# Mutating a minibinder against a helix-turn-helix regulator

The surface the binder covers is mostly helical, mixing arginines and a lysine with histidine, phenylalanine, small side chains and aspartates. It belongs to a helix-turn-helix transcriptional regulator from a Gemmatimonadota bacterium.

Target sequence: MIRFSNTDRRRLARCCHALSDETRLRILERLSTGERCVCELTAALGAGQSRLSFHLKTLRDAGLVRDRRDGRWMYYAIDPEAVAEVGQLLGRVAARPQHQLPVLV

Starting binder, 74 residues: GLREIGEELLALAEEDPSEIFELADFFLDEAWEEIDEEADRGGDTEEALEEFFEVMEEMYELMQAVEEAEAAAQ

Here is the predicted structure of the unmutated complex.
């Protein structure tokens, strides 16, 4: 039986919650081509500032994006190592266990 | 537990819906702190995660209602 550690279950659950929202997926799509400023994300998504801030915090707290301040501008980028780690954790459940199938003789 | 905390925050948001995003932000911090503490004790986090998702669904419904009301006021 494959068991996640408590730390891995918690990390995976946090990341999955962060990914389970259509607006957050659209943010990731915008960030897939490079770093974006908050003003650019606001304009592209048509979201109110409070809603965008909540979604960006959710992604950052899950470790899926990083923020960077440059003067008065806040920028966000995907953390590719964090995304790869989520994929590796999920891959552990996709590793097919050896099933005992009935053998018809 | 997380359900009780979430219900208190949802009640505050019903009194002042403009606060829902800040209350949800606070709930996220409290929820992951509680889940992390349970995991550190070697406990089972399944009930806490279930409560977290249940509360977040209700918070997302309020967020959508607030955004719709704000759009209609513009």
């Amino acid at each position: 039986m494959i068991r996640f550690s408590n730390t891995d279950r918690r990390r995976l659950a946090r990341c999955c919650h962060a990914l389970s929202d259509e607006t957050r997926l659209r943010i990731l799509e915008r960030l897939s081509t490079g770093e974006r400023c908050v003003c650019e994300l606001t304009a592209a998504l048509g979201a109110g500032q409070s809603r965008l801030s909540f979604h960006l915090k959710t992604l950052r707290d899950a470790g899926l994006v990083r923020d960077r301040r440059d003067g008065r501008w806040m920028y966000y980028a995907i953390d590719p190592e964090a995304v790869a780690e989520v994929g590796q954790l999920l891959g552990r459940v996709a590793a097919r266990p050896q099933h005992q199938l009935p053998v018809l003789v | 537990g997380l359900r009780e905390i979430g219900e208190e925050l949802l009640a505050l948001a019903e009194e002042d819906p403009s606060e829902i995003f800040e209350l949800a932000d606070f709930f996220l911090d409290e929820a992951w702190e509680e889940i992390d503490e349970e995991a550190d004790r070697g406990g089972d986090t399944e009930e806490a995660l279930e409560e977290f998702f249940e509360v977040m669904e209700e918070m997302y419904e309020l967020m959508q209602a607030v955004e719709e009301a704000e759009a209609a006021a513009q």

Every structure and binding effect here is computed, and none is measured. Each mutant is compared with the template, the best design so far. The starting binder cannot be placed reliably on the target, so its contacts are unknown.

## 1. F21N and A39Q

Phe21 and Ala39, both in binder helix 2, become polar amides. The mutant scores below the template. Its placement is also uncertain, so no contact explains the drop.

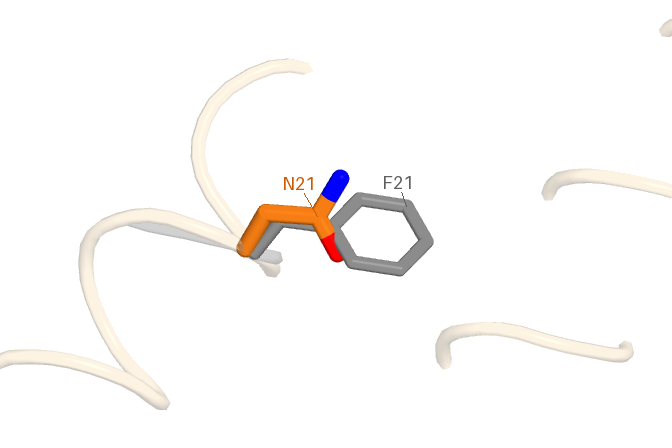
F21N, with the old binder laid onto the new pose and no target residue near enough to draw; close-ups show old side chains gray, new ones orange and target residues blue. Only one of the repeated predictions is pictured each time, with dashes for its possible hydrogen bonds; the text counts only contacts that most of the models share.

## 2. M56F and M63L

Two flexible methionines in binder helix 3 give way to an aromatic ring and a branched chain. The result is a poorer predicted binder. Both positions stay hydrophobic, and no dependable pose emerges.

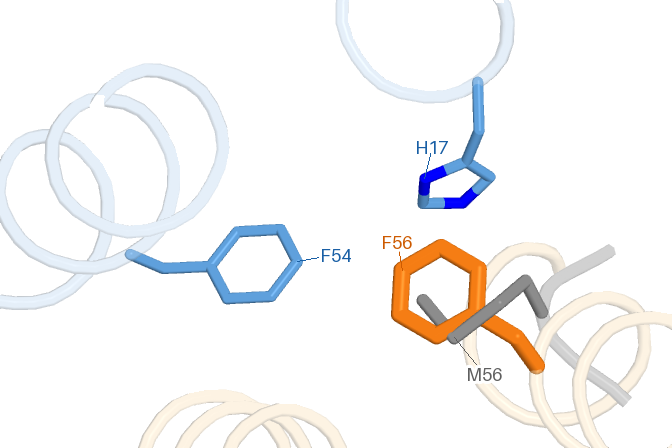
M56F with target His17 and Phe54.

## 3. D29S and Y60F

Binder Asp29 in helix 2 loses its charge, and Tyr60 in helix 3 loses its hydroxyl. This pair scores below the template, with the binding site still unresolved.

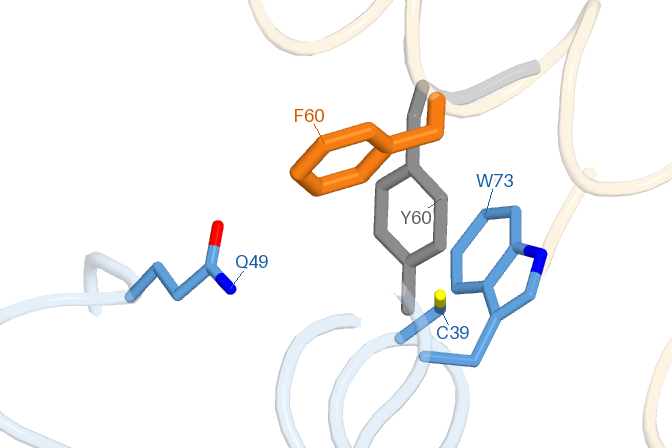
Y60F with target Cys39, Gln49 and Trp73, the old binder laid onto the new pose.

## 4. D36Q and A39H

In binder helix 2, Asp36 becomes a neutral amide and Ala39 gains an imidazole ring. The mutant is a poorer predicted binder. Removing an acid could be unhelpful against a basic surface, but the model is too uncertain to tell.

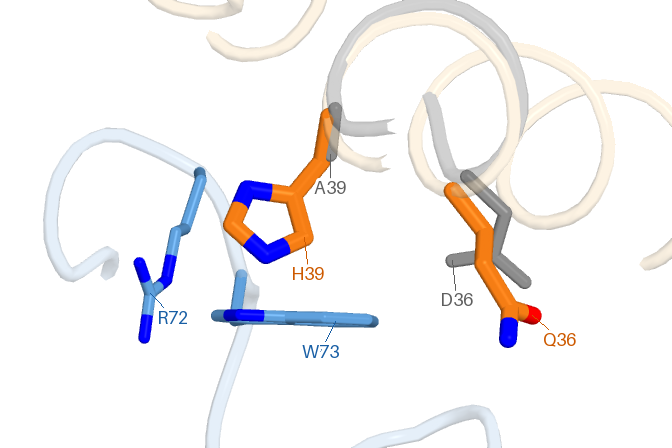
D36Q and A39H with target Arg72 and Trp73, the old binder laid onto the new pose.

## 5. D29L and D36P

Leucine and proline replace two aspartates in binder helix 2. The mutant scores below the template and finds no settled position. Proline lacks the backbone NH that helical hydrogen bonding needs, which may contribute.

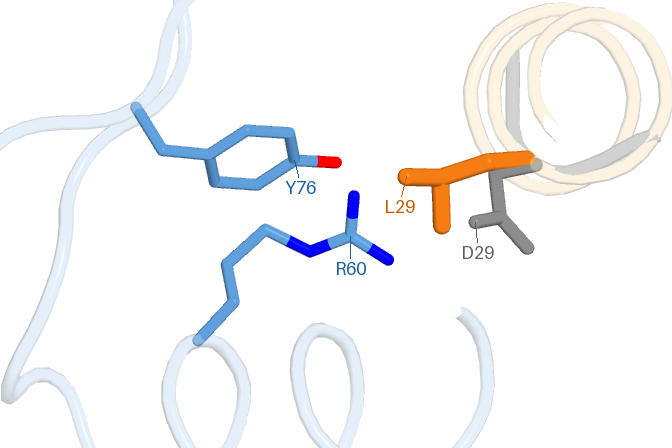
D29L with target Arg60 and Tyr76, the old binder laid onto the new pose.

## 6. W32V and A39L

Binder Trp32 shrinks to valine, while Ala39, two turns along helix 2, grows to leucine. Together they make a poorer predicted binder. The pose remains doubtful, though valine offers much less packing surface than tryptophan.

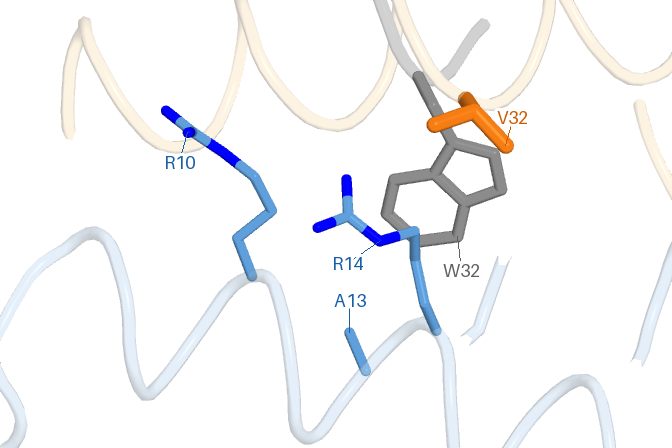
W32V with target Arg10, Ala13 and Arg14.

## 7. W32Y and F52R

Binder Trp32 becomes a smaller aromatic, and Phe52 in helix 3 becomes positively charged. This mutant scores below the template. With no trustworthy complex, the cause stays open.

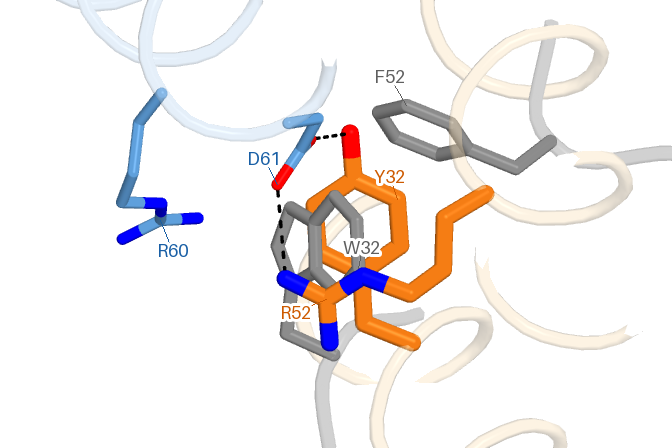
W32Y and F52R with target Arg60 and Asp61, the old binder laid onto the new pose.

## 8. A24L and E67I

Branched hydrophobic residues replace binder Ala24 in helix 2 and Glu67 in helix 3. The outcome is a poorer predicted binder, and the added nonpolar surface does not fix its position on the target.

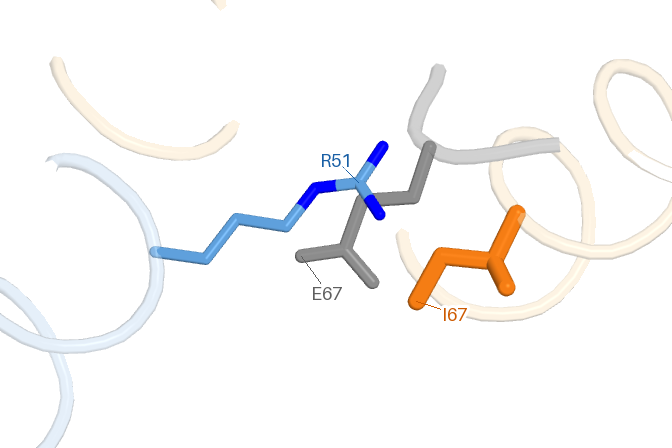
E67I with target Arg51.

## 9. F21Y and E57A

Binder Phe21 gains a hydroxyl, and Glu57 in helix 3 is trimmed to alanine. Neither old residue has known contacts. The mutant scores above the template and replaces it, carrying both mutations forward.

There is now a credible pose. Tyr21 lies against target Ser50, Arg51 and Phe54, while Ala57 has no consistent partner. A ring with a polar tip plausibly suits this partly aromatic, partly polar patch. Alanine could also help by stabilizing its helix, so the credit cannot be divided.

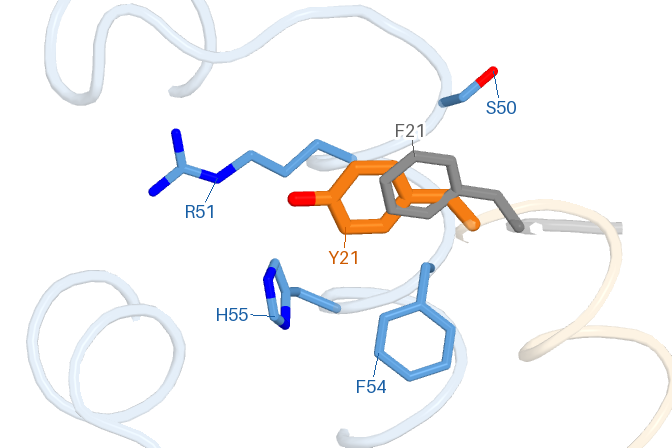
F21Y with target Ser50, Arg51, Phe54 and His55.

## 10. D29E and E67D

One binder acid lengthens and another shortens. In the template, Asp29 forms a salt bridge with target Lys57 but sits near the like-charged Asp61. Glu67 rests against target Arg51 and pairs with its charge.

The mutant is a poorer predicted binder. Both salt bridges survive, and Glu29 even avoids the close approach to Asp61, so the contacts do not explain the loss.

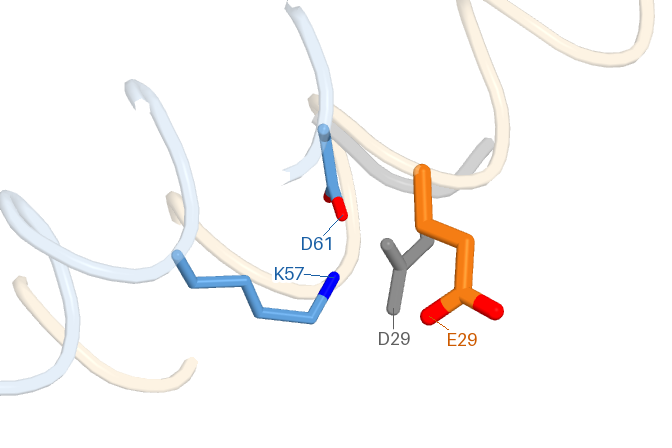
D29E with target Lys57 and Asp61.

## 11. F52N and Y60H

Two aromatics in binder helix 3 become smaller and more polar. Phe52 lies against target His17, while Tyr60 hydrogen-bonds to His17 and Arg24 and leans on Phe54.

This mutant scores far below the template, and its placement becomes unreliable. Asparagine probably cannot replace the ring's packing, and histidine may be too short to span tyrosine's partners. Either change could be responsible.

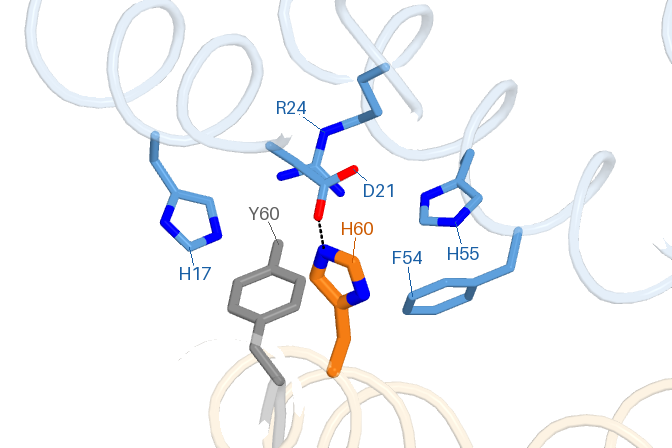
Y60H with target His17, Asp21, Arg24, Phe54 and His55.

## 12. D25A and L28E

An acid leaves binder position 25 and another arrives one turn along helix 2. The old Asp25 touches target Lys57 and forms a salt bridge with it, and Leu28 sits against target Phe54.

The mutant is a far better predicted binder and becomes the template. Ala25 still touches Lys57, without the charge pairing. Glu28 keeps the Phe54 contact and adds hydrogen bonds to target His17 and Thr58. Elsewhere, binder Met56 meets His17, Tyr60 gives up its bond to His17, and Asp36 loses a salt bridge with target Arg14.

Glutamate seems to suit this spot because its methylenes can pack like part of a leucine while its carboxylate reaches polar partners. Alanine's preference for helices may also contribute, as neither mutation is tried alone.

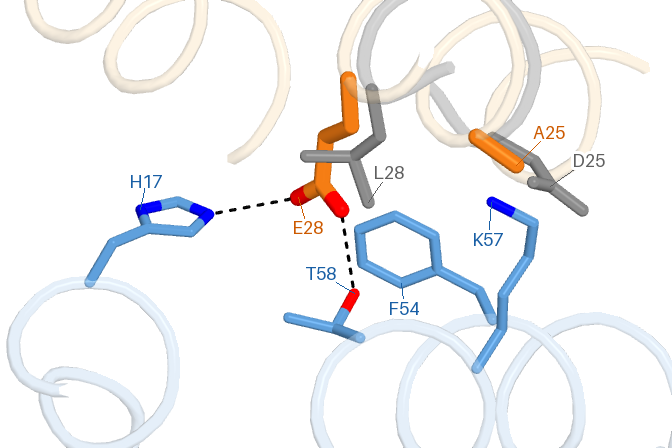
L28E and D25A with target His17, Phe54, Lys57 and Thr58.

## 13. R41E and F53R

Binder Arg41 in helix 2, which has no regular target partner, reverses charge. Phe53 in helix 3, which touches target His17, becomes arginine.

The pair scores above the template, and both mutations are kept. Neither new residue holds a lasting contact with the target, so the gain has no evident explanation at the interface. The Phe53 contact appears dispensable.

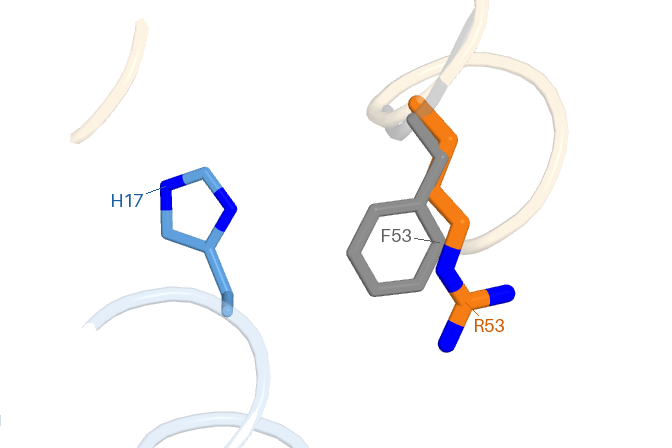
F53R with target His17.

## 14. M63F and E67D

In binder helix 3, Met63, which lies against target Phe54, becomes a rigid ring. Glu67, the packing and salt-bridge partner of target Arg51, is shortened.

The result is a far poorer predicted binder. It adopts a different pose in which neither residue engages the target consistently. Aspartate could still reach Arg51 in mutant 10, so crowding by Phe63 is a reasonable suspect, although E67D is in that lower-scoring mutant too.

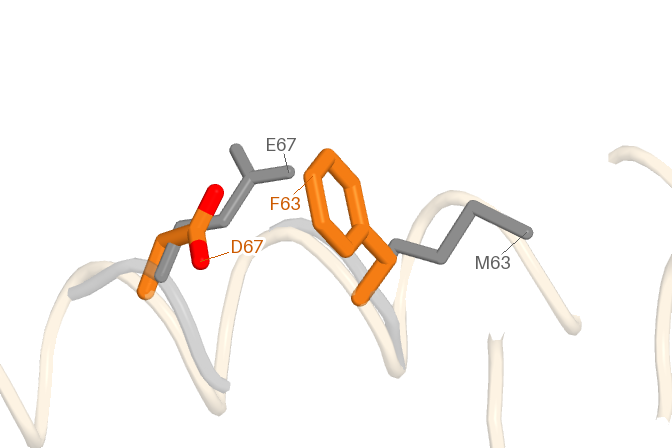
E67D and M63F, with the old binder laid onto the new pose and no target residue near enough to draw.

## 15. Y21T and F52Y

Binder Tyr21, which covers target Ser50, Arg51 and Phe54, becomes threonine. Phe52, beside target His17, gains a hydroxyl.

This mutant scores far below the template. The binder repositions, and neither new side chain keeps a stable contact. Threonine has a hydroxyl but no broad ring, so lost packing is a likely cause. Together with F21N, this suggests that small polar residues serve position 21 poorly, though both come with a second mutation.

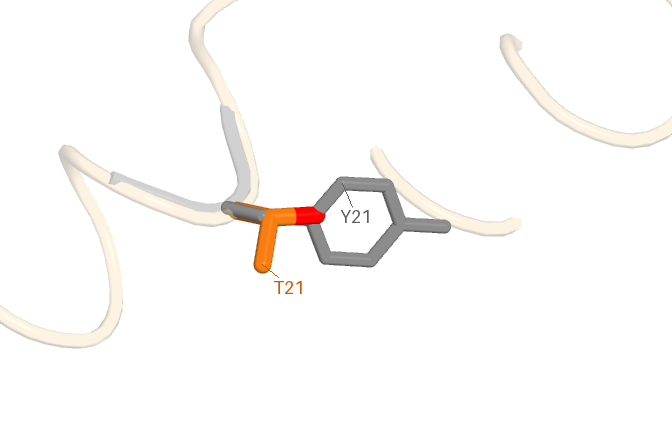
Y21T, with the old binder laid onto the new pose and no target residue near enough to draw.

## 16. A24I and A39V

Two alanines in binder helix 2 become beta-branched. Ala24 sits against target Phe54, and Ala39 against target Arg10.

The mutant is a poorer predicted binder. Its pose changes and both contacts disappear. These sites may have little spare room, which would fit the lower-scoring mutants with leucine at 24 and with glutamine, histidine or leucine at 39.

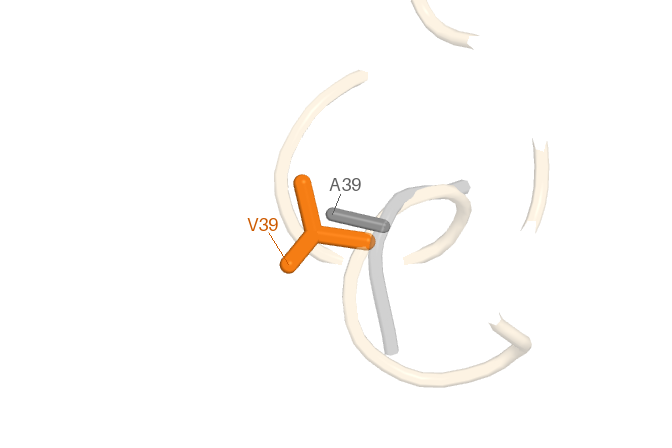
A39V, with the old binder laid onto the new pose and no target residue near enough to draw.

## The resulting design

The best design is mutant 13, carrying F21Y, D25A, L28E, R41E, F53R and E57A. It is a far better predicted binder than the start, and its interface is modelled with confidence.

Final sequence: GLREIGEELLALAEEDPSEIYELAAFFEDEAWEEIDEEADEGGDTEEALEEFREVMAEMYELMQAVEEAEAAAQ

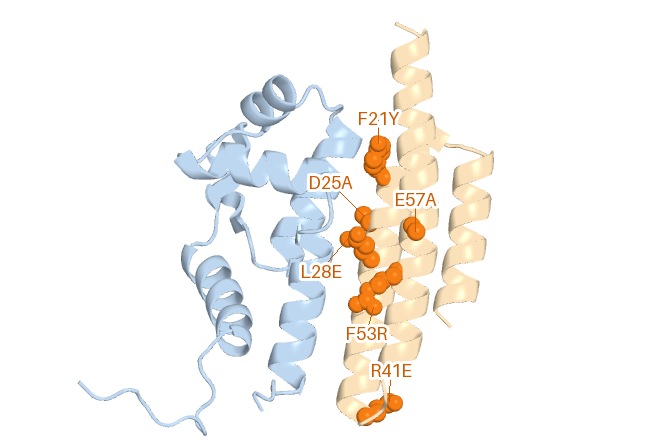
The whole final complex, with the target pale blue, the binder pale orange and side chains that differ from the start as orange spheres.

## What this target wants from a binder

The predictions favor close packing around target Phe54, supplied by binder Tyr21, Ala24, Glu28, Tyr60 and Met63. Position 21 appears to need a ring, 24 a small side chain and 63 a flexible hydrophobic one. Binder Trp32 adds a broad aromatic face over target Ala13, Arg14 and His17, and Phe52 also covers His17.

They also favor polar groups with enough reach: binder Glu28 to target His17 and Thr58, and the Tyr60 hydroxyl to target Arg24. Binder acids meet the target's surrounding positive charges, with Asp29 at Lys57, Asp36 and Asp40 at Arg10, and Glu67 at Arg51. Not every salt bridge is needed, since alanine serves at position 25.

The changes to avoid are added bulk at binder positions 24, 39 and 63, smaller or non-aromatic residues at 21, 32, 52 and 60, and shortening Glu67. Every mutant pairs two mutations, so these preferences for single positions remain inferences.